Nanobody mutations against a Rhodobiaceae Tat pathway signal sequence domain protein

An arginine on a beta strand lies at the centre of the binding site, offering a charged tip, a long aliphatic stem and an accessible backbone. It belongs to the target, a Tat pathway signal sequence domain protein from a Rhodobiaceae bacterium, shown here as what may be a single domain. The binder is a nanobody of 126 residues, numbered sequentially rather than by an antibody scheme. All structures and outcomes are computed predictions of the interface, not measurements.

Target sequence: MTRAYAFSQRLLRSCCVWLALAGVQNSASAGERQLAIELNAAQAVETGCRVSFLIRNAMESEIGAAVFEVAVIGKDGRVSALIRLDFGRLPKNKSRVRQFDLAGKGCGDVGRILLNDVAECSGDGLTPDVCLDALAVSARGDIAFDL

Starting nanobody: EVQLLESGGGLVQAGDSLRLSCAASGRTVSINDMGWFRQAPGKEREFVAAINWSGGSTYYADSVKGRFTISRDNAKNTVYLQMNSLKPEDTAIYYCAASSYLTLRGPPPENKYDYWGQGTQVTVSS

Computed backbone of the complex, before any changes:
Amino acid sequence: MTRAYAFSQRLLRSCCVWLALAGVQNSASAGERQLAIELNAAQAVETGCRVSFLIRNAMESEIGAAVFEVAVIGKDGRVSALIRLDFGRLPKNKSRVRQFDLAGKGCGDVGRILLNDVAECSGDGLTPDVCLDALAVSARGDIAFDL
Amino acid sequence: EVQLLESGGGLVQAGDSLRLSCAASGRTVSINDMGWFRQAPGKEREFVAAINWSGGSTYYADSVKGRFTISRDNAKNTVYLQMNSLKPEDTAIYYCAASSYLTLRGPPPENKYDYWGQGTQVTVSS
Repeated sequence: MTRAYAFSQRLLRSCCVWLALAGVQNSASAGERQLAIELNAAQAVETGCRVSFLIRNAMESEIGAAVFEVAVIGKDGRVSALIRLDFGRLPKNKSRVRQFDLAGKGCGDVGRILLNDVAECSGDGLTPDVCLDALAVSARGDIAFDL
Repeated sequence: EVQLLESGGGLVQAGDSLRLSCAASGRTVSINDMGWFRQAPGKEREFVAAINWSGGSTYYADSVKGRFTISRDNAKNTVYLQMNSLKPEDTAIYYCAASSYLTLRGPPPENKYDYWGQGTQVTVSS
């Protein structure tokens, strides 16, 4: 009985250690190659809705040209615009704020911004598909921002 | 597919005014900026004016500031170029152009204008 008890504890401790290491490695890998974009603020202006994005390029290279196609979706669920946001050059390991004035009515009419596609993502080892796979999007406030 | 149709060109005297129109049709949800470019004989095409589709921001080449005004009518999907105090050097083919790009500063560069009209001739005689 004493030997079987000790054997059971060794097996349980070994299984937990392996599961924990696998979990930690997955989280670390996800964080190292990331193009993080947060819809940080939305402000009504005379010309429409001024949206502020906080973007961090944690990819392996500088992005020489970053252009994302977005769908602006009203609270009525209709697509009101399908446009390309030109973020320009994004240096490696640097956060930037980019602001855009969205066409149409004010921020109260915008329900959701869908990041529909990556139109341009240039740099060493970068393609639109590579950048699309690395996107991590989030939002603050009332306007949804998702993939 | 966005289609642009210019109108309003013609022959005028120096000091006269002229108003150009550009009507957009098709997938207009893809338009973010509209603008005017011009090309004089033997010269490179040059920027004249642009307007954000929401109507908030307007931009002008230095050579036309204070004389030209760009405006829009969103209900008609139409952009206008009011050209006052015309000079012989304003003689050119004027092209309407539209872009799906929203840039950080100013209008999109010329190579980011996705859609172009056929052009309309403006001739300003002395």

The starting design, which is the initial lead, meets the target's strand around that arginine, R84, through CDR1 and CDR3, while CDR2 rests against the target's A103. Each candidate is made from the current lead and compared with it.

The first candidate changes L to W at position 102 in CDR3. The leucine forms backbone hydrogen bonds with the target's R84 and D86 and packs against its L85 and F100. The mutation appears highly detrimental to predicted binding. No reliable binding pose emerges, and the likely reason is that the rigid indole cannot fit the leucine's space without displacing the paired backbone.

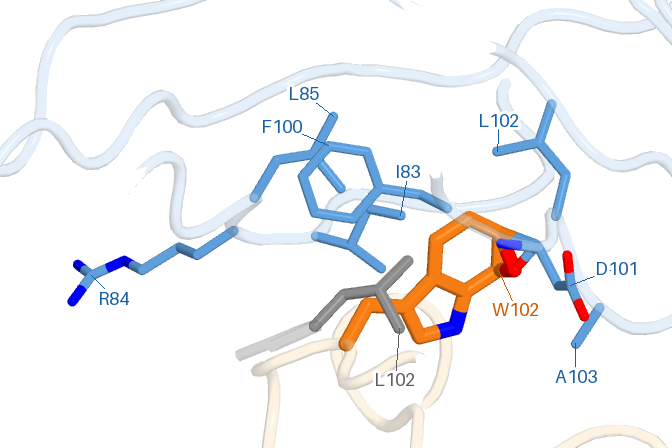
L to W at position 102 near target I83, R84, L85 and F100, with the old side chain in gray, the new one in orange and target residues in blue. Throughout, dashed lines are the polar contacts of just the one model drawn; the text follows the consensus of the predictions, so the two can differ.

The next changes Y to W at position 101, where the tyrosine lies against the target's V67 and R84 and hydrogen bonds to R84 and E120. The predicted verdict on binding is much worse. The complex cannot be modelled with confidence, perhaps because tryptophan is both wider than tyrosine and lacks its hydroxyl.

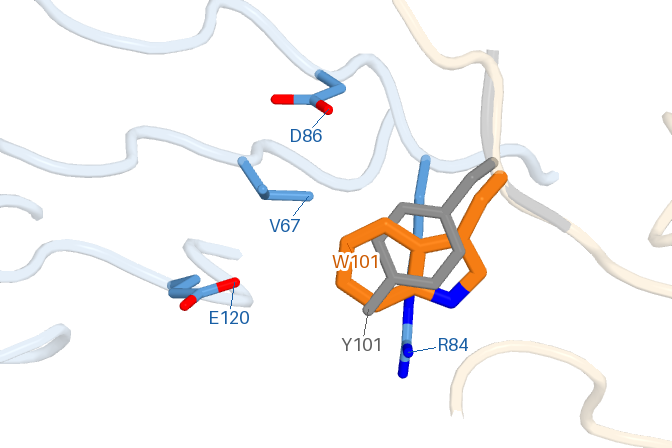
Y to W at position 101, with target V67, R84, D86 and E120.

Changing Y to F at position 101 removes only the hydroxyl from that same tyrosine. This variant is expected to lose affinity. The ring still packs against the target's V67 and R84, but the hydrogen bonds are gone. Its milder loss relative to tryptophan suggests that ring shape secures the fit and the hydroxyl adds to it.

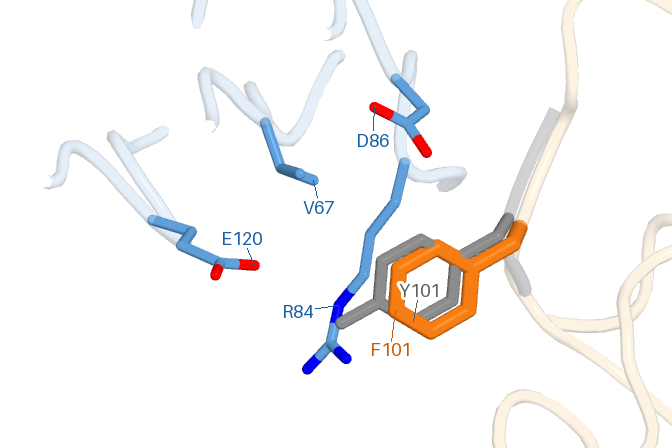
Y to F at position 101, with target V67, R84, D86 and E120.

Another candidate combines S to G at position 30 and I to A at position 31 in CDR1 with S to P at position 57 in CDR2. Only S30 reaches the target, grazing L82. The set appears very harmful to predicted binding, and no dependable pose is found. The contacts do not explain this, although glycine and proline could both alter loop shape.

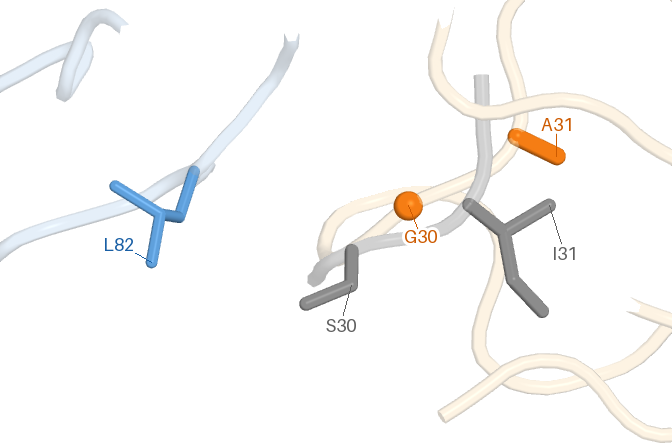
S to G at position 30 and I to A at position 31, with target L82.

In CDR2, S to D at position 54 replaces a serine that rests on the target's A103. Binding is predicted to improve. The aspartate forms a salt bridge with the target's K105, the probable source of the gain. Elsewhere, binder S30 gains a hydrogen bond to the backbone of target L82, and binder L102 picks up target I83 but loses its backbone bond to D86. Binder L104 leaves the target's R98 and F100. This candidate becomes the current lead.

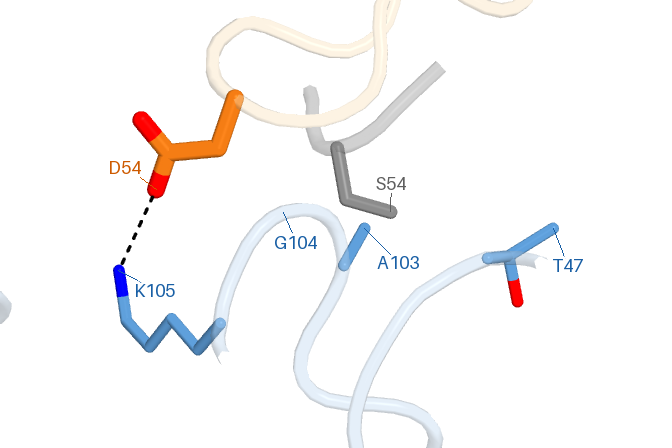
S to D at position 54, with target T47, A103, G104 and K105.

The following candidate changes R to L at position 27, S to D at position 30 and G to Y at position 55. R27 lightly touches the target's E69 and L82, S30 bonds to the L82 backbone, and G55 skims the target's A103 and G104. The variant is expected to lose much of its affinity, and it has no credible pose. Removing positive charge and adding negative charge near E69 may be unfavorable, as may a large ring at position 55, but the effects cannot be separated.

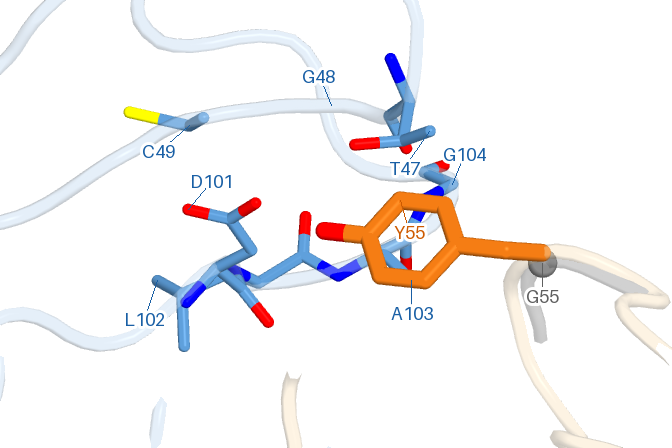
G to Y at position 55, laid onto the earlier design's pose, with target T47, D101, L102, A103 and G104.

G to I at position 55 alters only that glycine beside the target's A103 and G104. It appears strongly detrimental to modelled binding. The isoleucine packs against the target's T47 and A103, and binder D54 and S100 gain packing on target A103 and R84 respectively, but the salt bridge from D54 to target K105 disappears. Bulk here probably shifts the CDR2 turn, at a cost that extra packing does not repay.

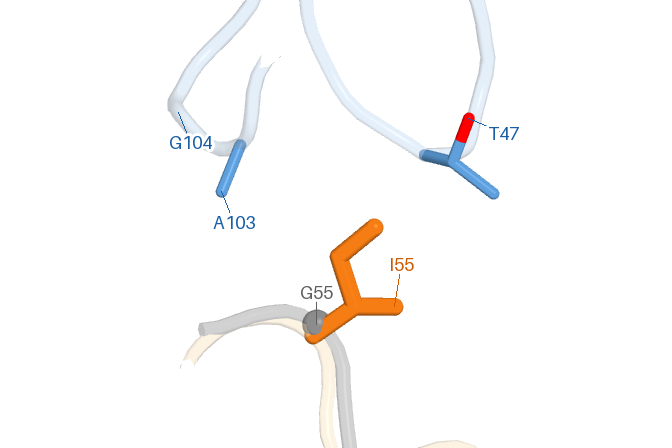
G to I at position 55, with target T47, A103 and G104.

M to V at position 34 is next paired with K to R at position 112. The methionine in CDR1 has no lasting contact with the target, whereas the lysine in CDR3 forms a salt bridge with its E120. The computed verdict is improved binding. R112 bridges to both D86 and E120 of the target, while V34 stays out of contact. Binder L104 regains target F100, and S30 loses its hydrogen bond. Arginine's broad guanidinium group plausibly suits the neighboring acids, although neither mutation is tested alone. Both pass into the new lead.

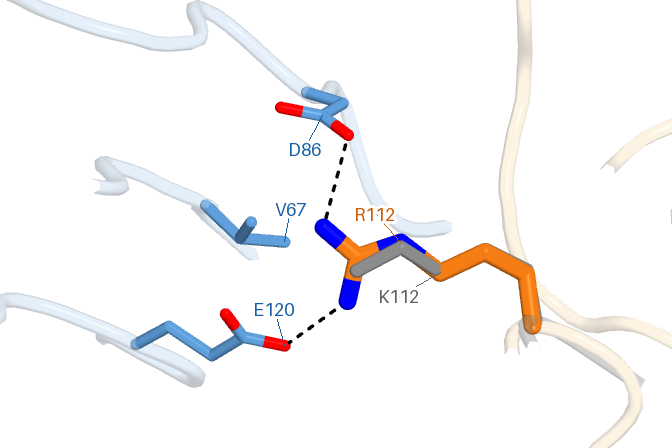
K to R at position 112, with target V67, D86 and E120.

A further candidate changes S to N at position 30, S to L at position 100 and R to H at position 112. S30 grazes the target's L82, S100 pairs its backbone with R84, and R112 holds the salt bridges just described. This variant is predicted to bind far more weakly, with no trustworthy pose. The shorter, mostly neutral histidine is unlikely to sustain those bridges, and leucine may crowd the strand, but the blame cannot be assigned.

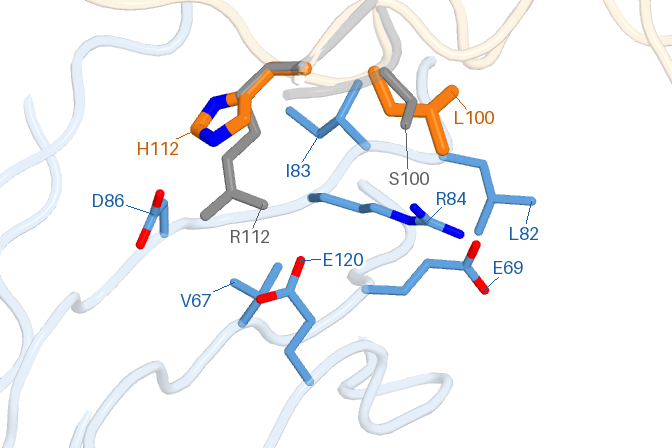
R to H at position 112 and S to L at position 100, laid onto the earlier design's pose, with target E69, R84, D86 and E120.

S to D at position 100 changes only the serine whose backbone bonds to the target's R84. It appears detrimental to predicted binding. The aspartate keeps that bond and adds packing and a salt bridge with R84, and binder S30 recovers its hydrogen bond. However, the new charge also sits close to the target's E69, and repulsion probably outweighs these gains.

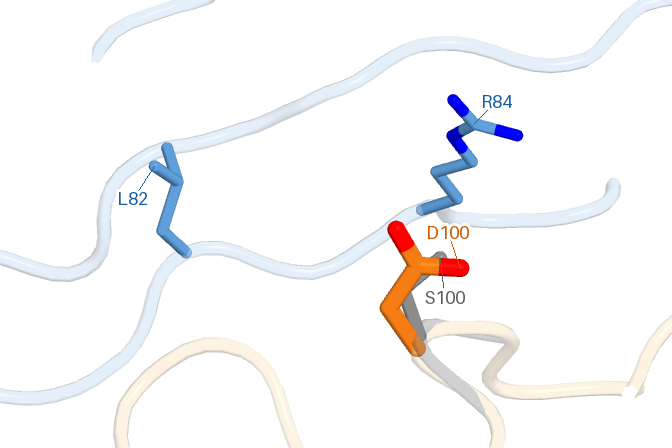
S to D at position 100, with target L82 and R84.

N to F at position 32 is then combined with G to V at position 55. The asparagine lies against the target's I83, and the glycine brushes its A103 and G104. In the prediction, binding is greatly worsened and no convincing pose remains. Valine may disturb the turn as isoleucine seems to, though the bulky phenylalanine could also contribute.

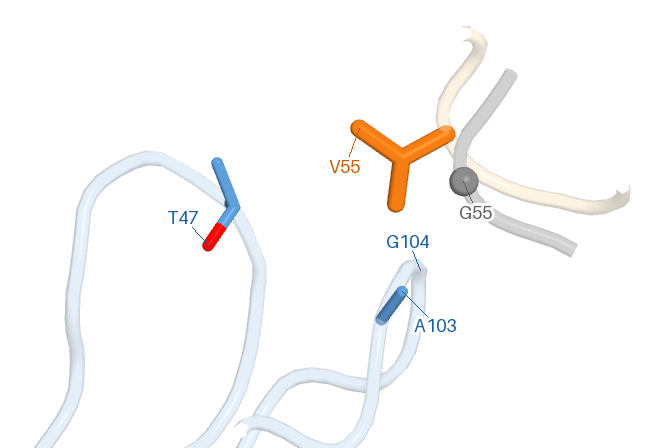
G to V at position 55, with target T47, A103 and G104.

In CDR1, V to L at position 29 replaces a valine that packs against the target's S80 and A81 and forms a backbone hydrogen bond with L82. The variant is expected to keep roughly the affinity of the current lead. Leucine retains the S80 contact and the backbone bond but not A81, while binder S30 regains its hydrogen bond and binder L104 loses target F100. The backbone pairing seems to matter more than the choice between these side chains, and the lead is unchanged.

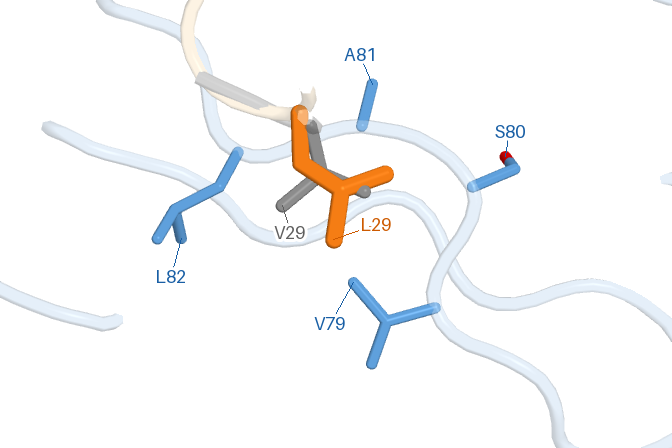
V to L at position 29, with target V79, S80, A81 and L82.

V to L at position 29 returns alongside D to S at position 54 and R to G at position 105. V29 has the same strand contacts as before, D54 bridges to the target's K105, and R105 in CDR3 has no persistent contact. Together they appear beneficial to predicted binding. L29 behaves as it does alone, S54 gives up the bridge and skims the target's A103 and G104, and G105 lightly meets target D101.

Elsewhere, binder R27 gains a salt bridge with target E69, S30 bonds to the L82 backbone, and Y101 gains packing on D86 while losing its hydrogen bond to R84. Binder L104 loses target F100. Since the leucine is neutral alone and the serine undoes an earlier gain, glycine may be letting CDR3 settle more favorably, but no variant isolates it. All three mutations are carried forward.

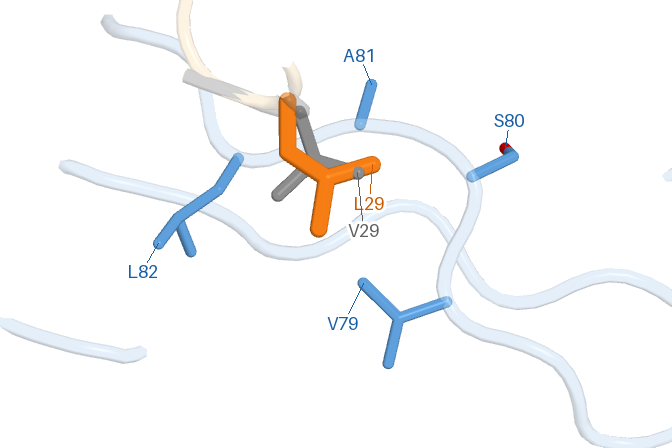
V to L at position 29 in the combined candidate, with target V79, S80, A81 and L82.

T to S at position 103 trims a methyl group from a CDR3 residue whose backbone bonds to the target's D101. The modelled verdict is improved binding. The backbone bond persists, and the neighboring binder L104 again packs against target F100. The benefit is probably indirect, with an unbranched side chain easing the loop into place. This candidate becomes the current lead.

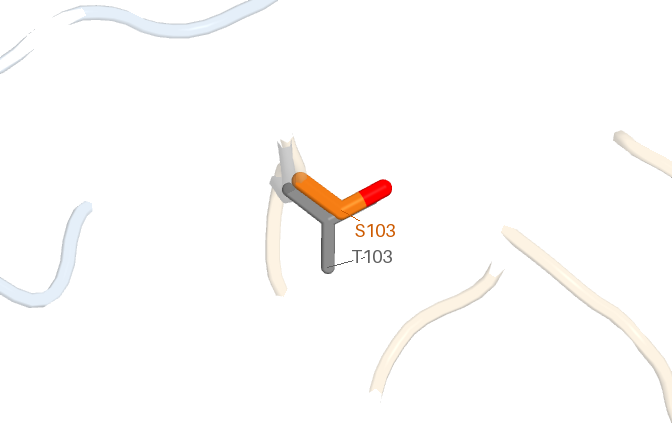
T to S at position 103, with no target residue close enough to be drawn.

The next candidate changes N to E at position 52, S to R at position 54 and S to D at position 103. N52 and S54 only graze the target's A103, and S103 pairs with the backbone of its D101. The variant is expected to lose affinity heavily, and its pose is uncertain. Arginine near target K105 and aspartate near target D101 could each meet a like charge, although no single mutation can be held responsible.

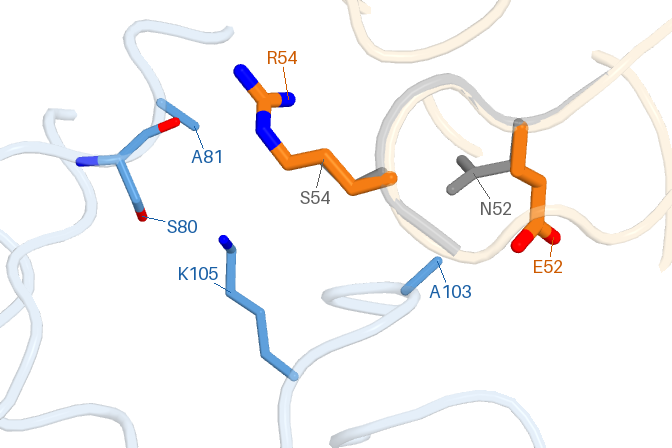
S to R at position 54 and N to E at position 52, laid onto the earlier design's pose, with target S80, A81, A103 and K105.

S to L at position 100 is also tried with Y to R at position 101. The serine pairs with the backbone of target R84, and the tyrosine covers the target's V67, R84 and D86. The pair appears severely detrimental to predicted binding and yields no reliable pose. Replacing the ring with a positive charge beside R84 is a plausible cause, as is crowding by the leucine.

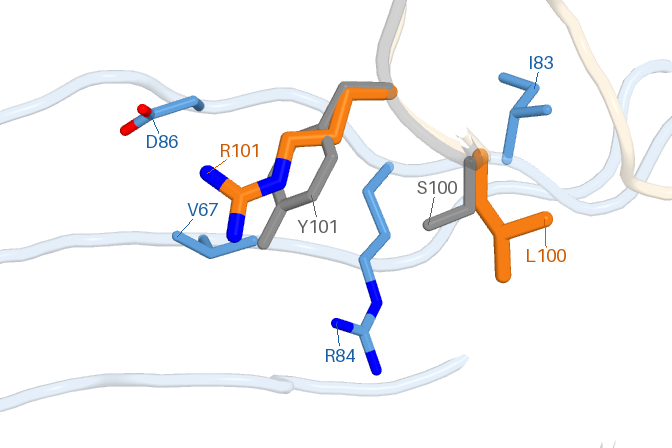
Y to R at position 101 and S to L at position 100, laid onto the earlier design's pose, with target V67, I83, R84 and D86.

L to P at position 29 replaces the leucine that touches the target's S80 and pairs with the backbone of L82. Predicted binding is sharply worsened, and the nanobody cannot be placed with confidence. Unlike valine and leucine, proline has no amide hydrogen and restricts the backbone, so it probably breaks the strand pairing.

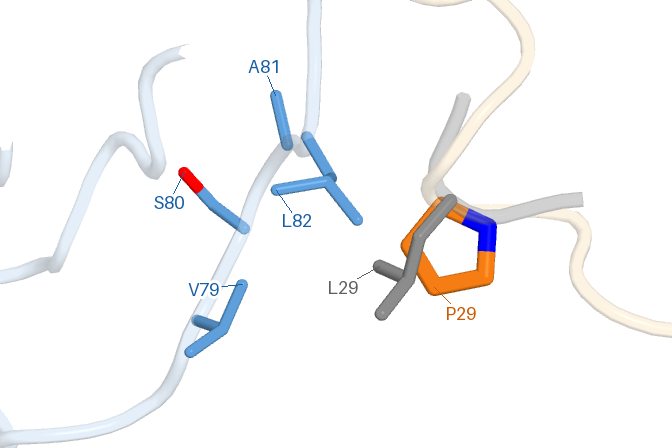
L to P at position 29, with target V79, S80, A81 and L82.

The best design overall is the lead obtained with T to S at position 103. It also carries V to L at position 29, M to V at position 34, R to G at position 105 and K to R at position 112, with position 54 back at serine. Its interface is modelled with confidence, and it is predicted to bind far better than the starting nanobody.

Final nanobody: EVQLLESGGGLVQAGDSLRLSCAASGRTLSINDVGWFRQAPGKEREFVAAINWSGGSTYYADSVKGRFTISRDNAKNTVYLQMNSLKPEDTAIYYCAASSYLSLGGPPPENRYDYWGQGTQVTVSS

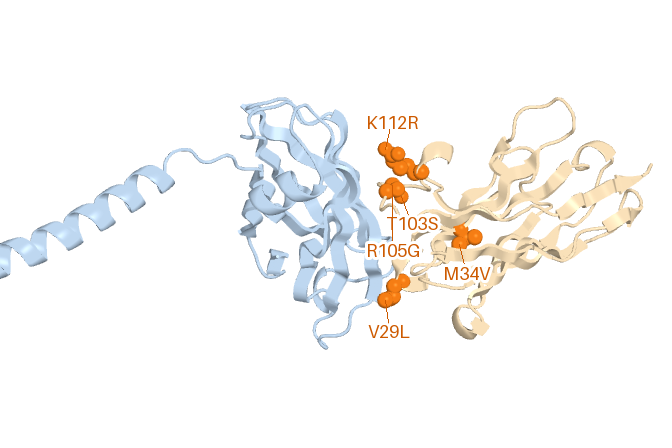
The whole final complex, with the target in pale blue, the binder in pale orange and the side chains that differ from the start as orange spheres.

Against this target, the predictions favor a binder that pairs its backbone with the target's strands: position 29 with L82, positions 100 and 102 with R84, and position 103 with D101. These positions suit valine or leucine at 29, serine at 100 and 103, and leucine at 102, which packs among the target's I83, L85, F100 and L102. Tyrosine is preferred at binder position 101, over the target's V67, R84 and D86. In the best design, binder L104 covers the target's R50, Q99 and F100, binder G105 hydrogen bonds to target D101, and arginines at 27 and 112 pair with target E69 and D86. Aspartate at 54 can help through target K105 but is dispensable.

The predictions disfavor tryptophan at 101 or 102, loss of the hydroxyl at 101, proline at 29, bulk in place of the glycine at 55, and an acid at 100, close to the target's E69. They favor added contacts only where these preserve the backbone pairing and suit the surrounding charges.